Researcher: The target is a predicted transport protein from Streptomyces, with this sequence: MRLRHRSRSSESAEHLKELYADLDELLLSHRDVLKEPQLHYVAYRRIMNVATVRVQPRNRLLVVNLRLDPETVELREGFSRDMRGLGALGIRHGVEVRIGSREDLEQAADLIQRSVEAA

The starting binder is this nanobody: QVQLAESGGGLVQAGGSLRLSCAASGRTEGLEINGWFRQAPGKERDFVAGILKRSGLTYYADSVKGRFTITRDNYKNTLYLQMDSLKPEDTAVYYCKGLLYHPDTDRDSEVWGQGTLVTVSS

In silico complex, binder last:
Amino acid sequence: MRLRHRSRSSESAEHLKELYADLDELLLSHRDVLKEPQLHYVAYRRIMNVATVRVQPRNRLLVVNLRLDPETVELREGFSRDMRGLGALGIRHGVEVRIGSREDLEQAADLIQRSVEAA
Amino acid sequence: QVQLAESGGGLVQAGGSLRLSCAASGRTEGLEINGWFRQAPGKERDFVAGILKRSGLTYYADSVKGRFTITRDNYKNTLYLQMDSLKPEDTAVYYCKGLLYHPDTDRDSEVWGQGTLVTVSS
């Protein structure tokens, strides 16, 4: 029996690329969302930024900042955290979400929807 | 060109069910029908449910989660919304949305149906 095995970095890059494509499609599936690539991240915007996406290839993560009140979110260690007061990336009061798997994306979809619809 | 048409709306009592369909006609090459929206009187057109092309992941507005189910028949290129446990607050005109890819300009355009009215009486 022959096993074909890609290197971990090649598999990680392809997995992350697919995950990013799904995240991008999810964000753009909402009404009137504009994609604005920046030097170090991608902004998704209606009236104001509703999400910013950074790719962390070494960590195998997409790091997403959402315009959400952290007081309204059940934060989960390793997945989501309070980012109030940081102001970076055009989202002043927000929640950071780490997406490294399809399961993470599925869990993030509700939060993404809430951020996009509130704008 | 391409047109989307919703069907299945009507009058139903609270607690009832309806199934909406969205079908495309005309030039459908490059069309992806992927979401349901609704507009209640005096409100903006709000997201209801979506389904991703690549993964098939479904996602829902909080107000309908657990009651509505989006499905897609890729063979017929038809989008469905099963609406169960309907409430008077679900009363709205329901729209389906698609994205049409234009290879000659390398752009997508939004395509909307004309809507189907759902009225839920108490």

Modeller: All structures and binding outcomes here are computed predictions rather than measurements.

Researcher: What do K53H and S55Y do in the binder's CDR2?

Modeller: They are expected to hurt badly. In the starting design, our template, K53 makes a backbone hydrogen bond to target E25, while S55 grazes target D22 and R102. The variant has no reliable pose, so its contacts are unknown and neither mutation can be blamed alone.

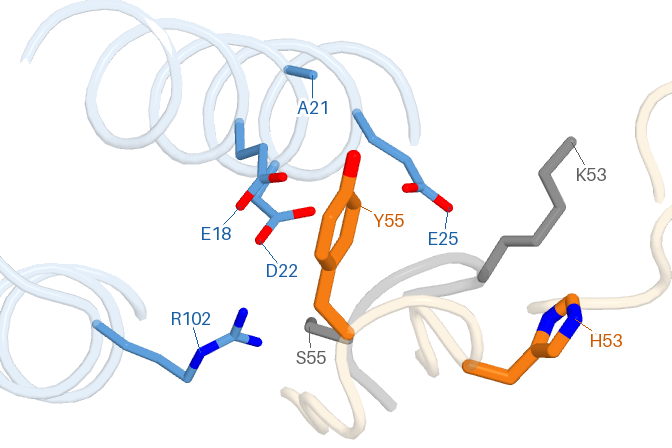
K53H and S55Y overlaid on the template's pose, with old side chains gray, new ones orange, and target residues including D22, E25 and R102 blue. Throughout, dashed lines are the polar contacts of just the one model drawn; the text goes by what most predictions agree on, which may be fewer bonds.

Researcher: How about L52R with Y59K, also in CDR2?

Modeller: The modelled interaction gets much weaker. L52 lies against target D22, E25 and L26, while Y59 touches target L26 and hydrogen-bonds to S29. Positive charges might seem to suit this acidic helix, but they may sacrifice nonpolar packing around L26.

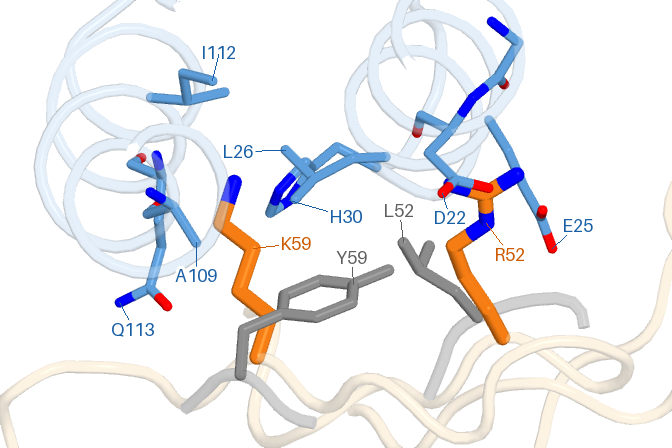
L52R and Y59K overlaid on the template's pose, near target D22, E25 and L26.

Researcher: And two phenylalanines, L52F and L57F?

Modeller: This is expected to be a far weaker binder. The template's L52 meets the target helix carrying L26, and L57 rests on target L105 and E106. Neither ring can be placed confidently, so the contacts don't identify the cause.

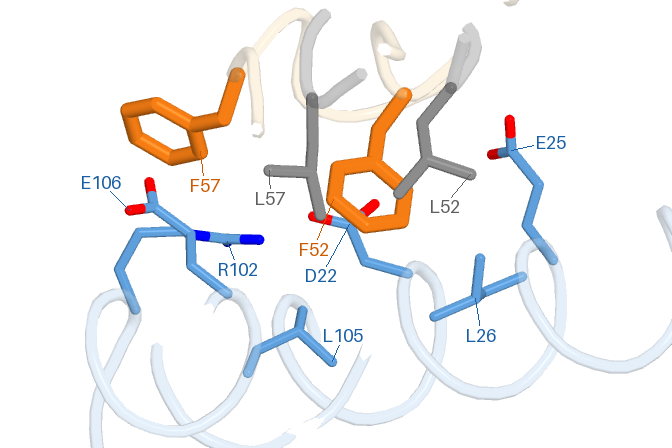
L52F and L57F with target D22, E25, L26, L105 and E106.

Researcher: What about L99F in CDR3?

Modeller: The predicted effect is strongly negative. L99 has no consistent target contact in this template, and the variant's pose is uncertain, leaving the loss unexplained.

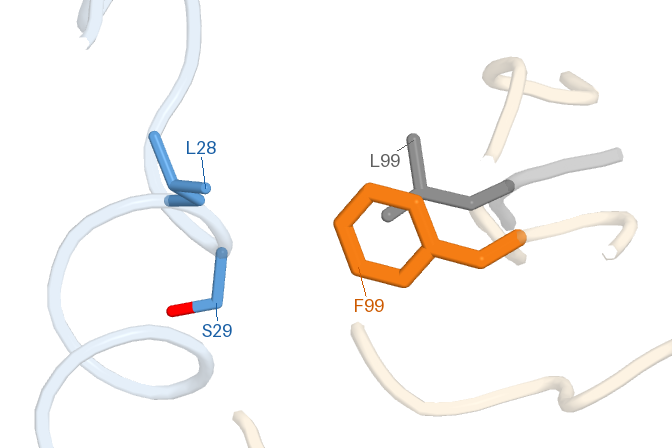
L99F with target L28 and S29.

Researcher: What happens with L57D?

Modeller: It is predicted to destabilize the complex greatly. Aspartate would remove the nonpolar surface that meets target L105 and bring a negative charge near target E106, probably causing repulsion.

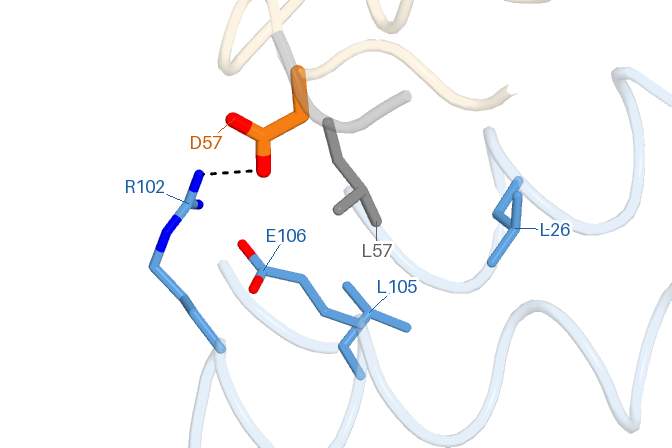
L57D with target L26, R102, L105 and E106.

Researcher: And N34H in CDR1, together with S55T?

Modeller: This design is expected to be a stronger binder and becomes the template. N34 only brushes target S29, whereas the larger H34 ring packs against it. T55 just reaches target D22, and binder L57 loses its contact with target L105. Better packing at 34 is a plausible cause, though this pair alone cannot establish that.

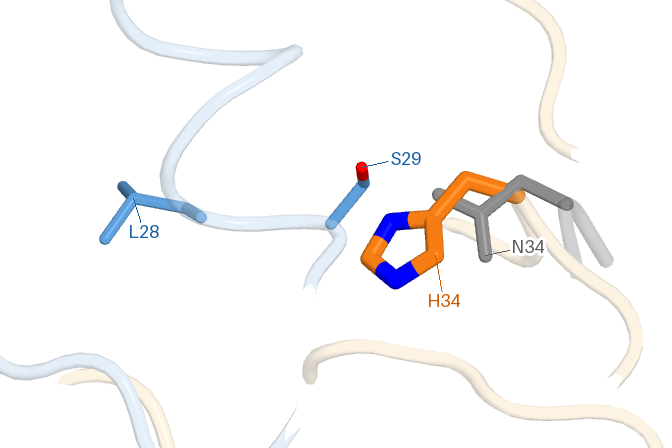
N34H with target L28 and S29.

Researcher: What if H34N restores the asparagine, keeping T55?

Modeller: The modelled interaction gets far weaker. The ring that rests on target S29 is gone, and no dependable pose remains. This isolates histidine as important to the gain, since T55 without it is not enough.

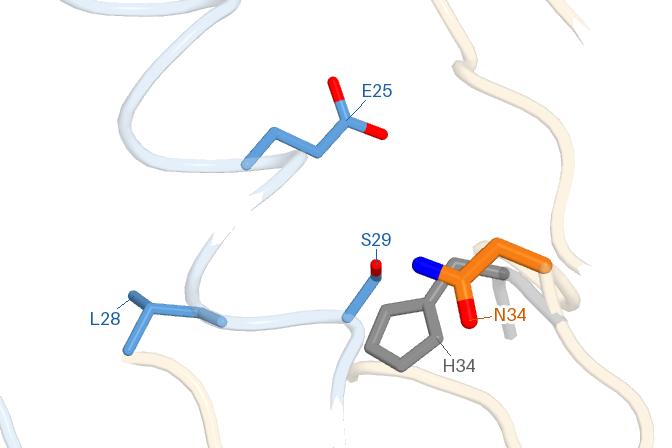
H34N with target E25, L28 and S29.

Researcher: How does I51N in CDR2 fare?

Modeller: It is expected to hurt severely. I51 hardly touches target E25, so direct contacts explain little. A polar replacement might disturb the hydrophobic packing that supports the binder's own loop.

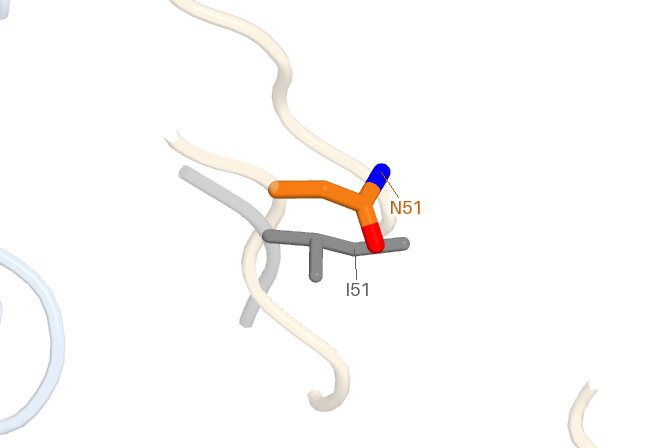
I51N, with no target residue close enough to be drawn.

Researcher: What about Y59W with K97H in CDR3?

Modeller: Together they are predicted to destabilize the complex sharply. Y59 sits against target L26 and A109 and hydrogen-bonds to S29, while K97 bonds to the target backbone at L28, S29 and H30. Tryptophan lacks tyrosine's hydroxyl and histidine lacks lysine's reach, so either could disrupt this network.

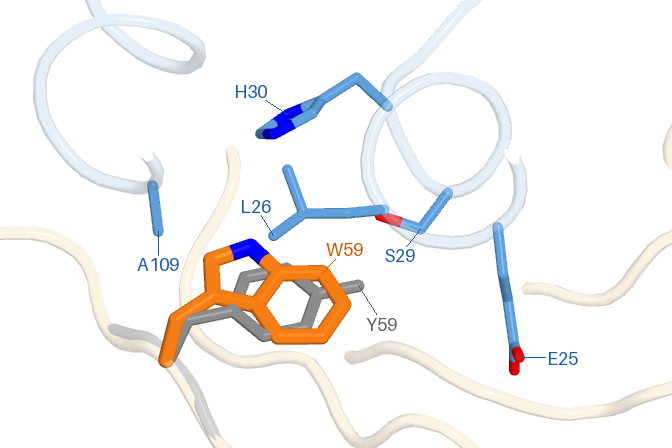
Y59W overlaid on the template's pose, near target L26, S29 and A109.

Researcher: And L52K alone?

Modeller: That is expected to be a much weaker binder. Lysine could in principle pair with target D22 or E25, both touched by L52, but no convincing pose emerges. Leucine's fit against those residues and target L26 seems to matter more than charge matching.

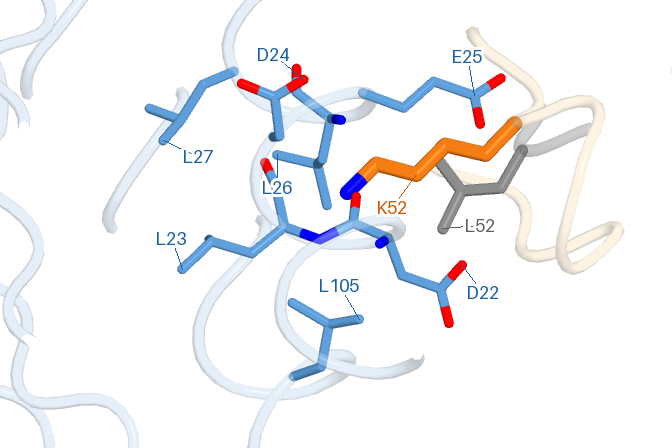
L52K overlaid on the template's pose, near target D22, E25 and L26.

Researcher: What do L57I and Y59V give?

Modeller: Their predicted effect is large and negative. Isoleucine shifts the branching of the side chain beside target E106. Valine cannot make tyrosine's hydrogen bond to target S29 and may fall short of L26 and A109, though the two mutations' effects cannot be separated.

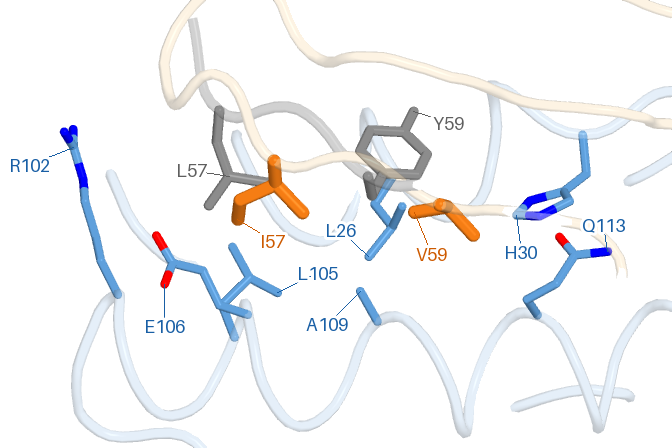
L57I and Y59V with target L26, E106 and A109.

Researcher: How about R54G in CDR2 with L99Y?

Modeller: The modelled interaction gets weaker. In the template, R54 forms salt bridges with target E18 and D22, and L99 now leans on target L28. Glycine gives up those bridges and tyrosine adds bulk, but without a trustworthy pose either could be responsible.

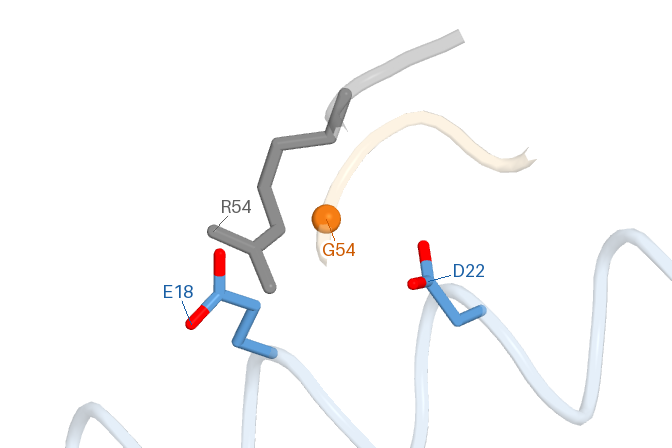
R54G with target E18 and D22.

Researcher: And K53H paired with T55Q?

Modeller: They are expected to hurt a great deal. K53's hydrogen bond to target E25 is a backbone contact, and T55 only skims target D22, so the reason is unclear. Both designs containing K53H fare poorly, but both also change position 55.

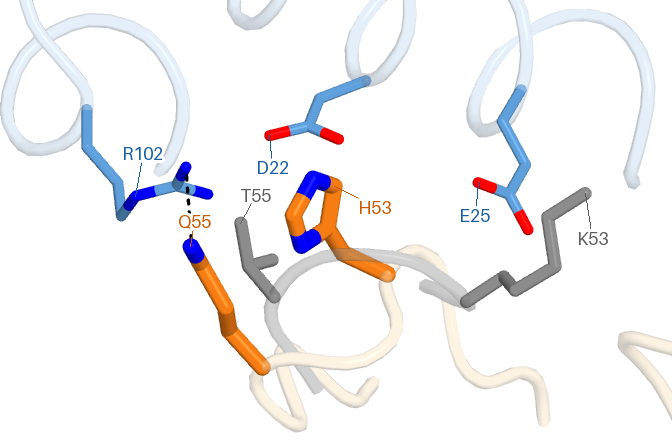
K53H and T55Q with target D22, E25 and R102.

Researcher: What does H34T do?

Modeller: It is predicted to destabilize the complex substantially. Threonine, like asparagine, is smaller than histidine and probably cannot reproduce the ring's fit against target S29.

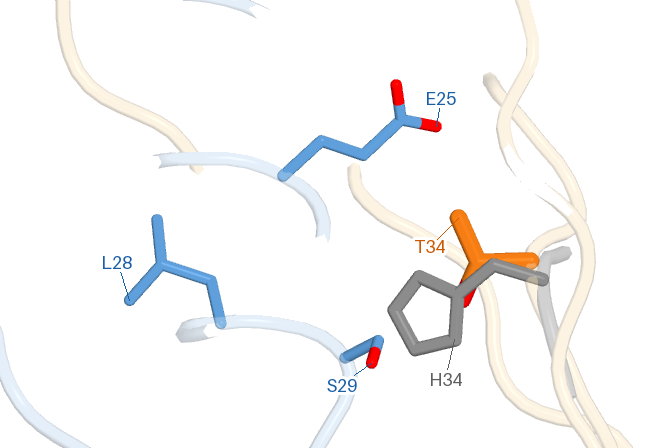
H34T with target E25, L28 and S29.

Researcher: What about R54N with L57A?

Modeller: This design is expected to be a far weaker binder. Neutral asparagine cannot form salt bridges with target E18 and D22, and alanine offers little surface to target E106. Either loss could account for the result.

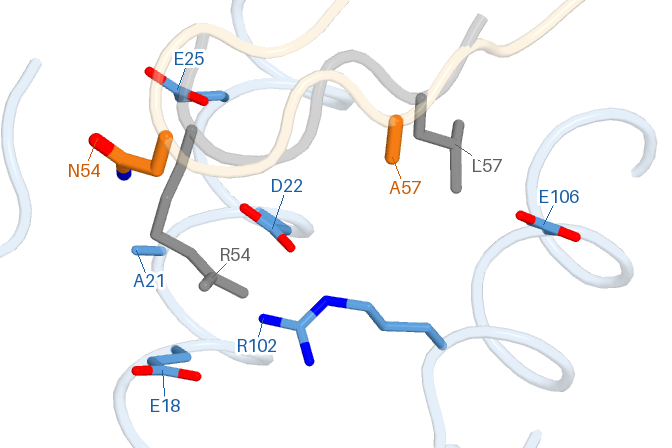
R54N and L57A with target E18, D22 and E106.

Researcher: And R54L by itself?

Modeller: The predicted effect is heavily negative. Arginine both lies along target E18 and pairs with the charges of E18 and D22. Leucine could offer only packing, which suggests that charge or reach matters here. The contacts don't explain why the design with R54G suffers less.

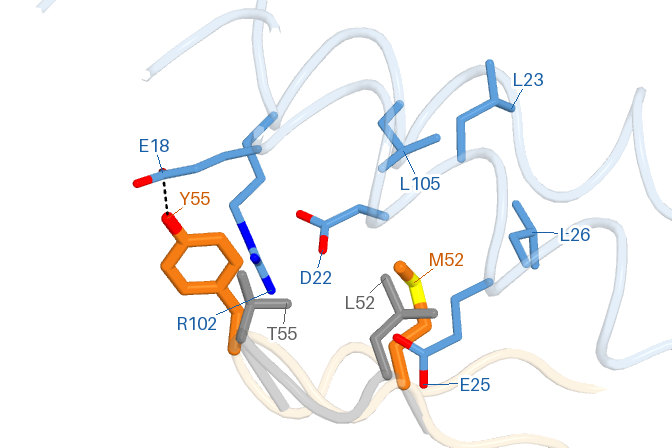
L52M and T55Y with target D22, E25, L26 and R102.

Researcher: Taking L52M with T55Y in its place before R54L, how does that pair fare?

Modeller: The modelled interaction gets much weaker against the same template. Flexible methionine replaces the branched leucine at target D22, E25 and L26, while tyrosine adds bulk where T55 scarcely meets target D22. Either might spoil the fit. Neither this pair nor R54L is carried forward.

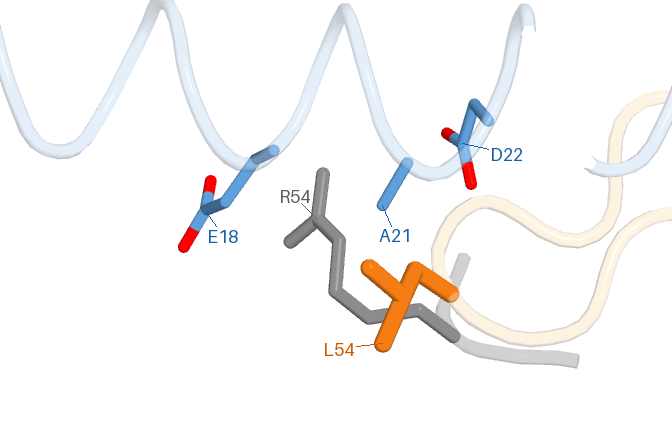
R54L with target E18, A21 and D22.

Researcher: What does L57F do alone?

Modeller: It is expected to help greatly, and this design becomes the template. L57 touches target E106, whereas F57 covers both E106 and A109, although binder L52 loses its contact with target D22. The broader ring probably fits this helix better. The earlier loss with L52F and L57F may therefore reflect L52F, though that design also lacks H34 and T55.

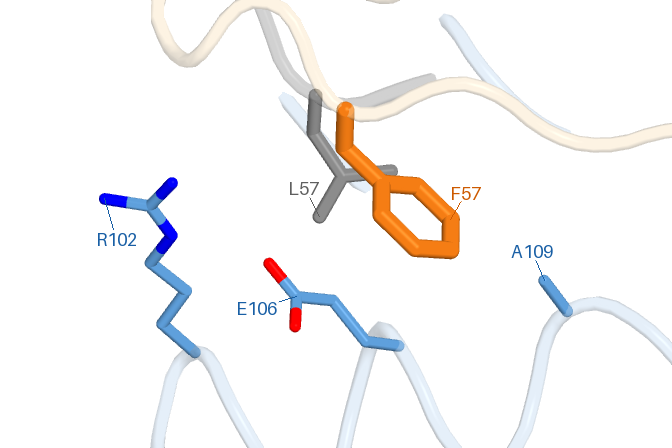
L57F with target R102, E106 and A109.

Researcher: Which design is best overall?

Modeller: The one carrying N34H, S55T and L57F. It is expected to be a far stronger binder than the start, with moderate confidence in its predicted interface. Its sequence is: QVQLAESGGGLVQAGGSLRLSCAASGRTEGLEIHGWFRQAPGKERDFVAGILKRTGFTYYADSVKGRFTITRDNYKNTLYLQMDSLKPEDTAVYYCKGLLYHPDTDRDSEVWGQGTLVTVSS

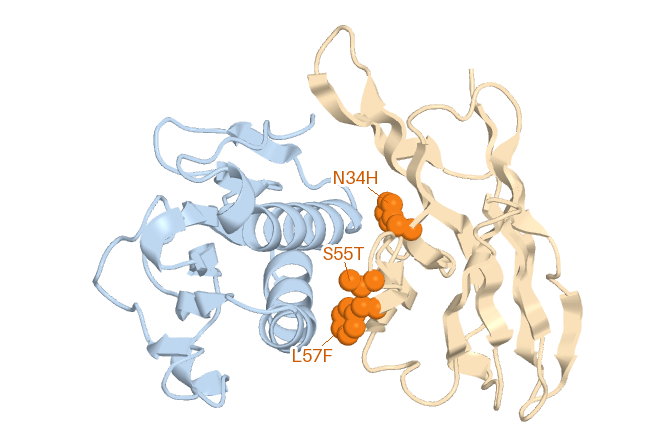
The final complex, with the target pale blue, the binder pale orange, and the N34H, S55T and L57F side chains as orange spheres.

Researcher: What does this target want from a binder?

Modeller: The predictions favor well-fitted packing against its helices: histidine at binder position 34 against target S29, leucine at 52 against E25 and L26, and phenylalanine at 57 against E106 and A109. They also favor arginine at 54, pairing with target E18 and D22, and keeping binder I51 and L99.

Binder Y59 and K97 supply hydrogen bonds around target S29, K53 bonds to target E25, and T55 now rests on target R102, though these positions change only in paired mutations. The binder's framework residues F37, E44, R45 and W112 surround target R31, but their importance is untested.

The predictions argue against smaller side chains at 34, a polar one at 51, positive charge at 52, losing arginine at 54 and negative charge at 57. Although the target surface is acidic, they favor keeping existing salt bridges and extending the packing over trading nonpolar contacts for extra charge.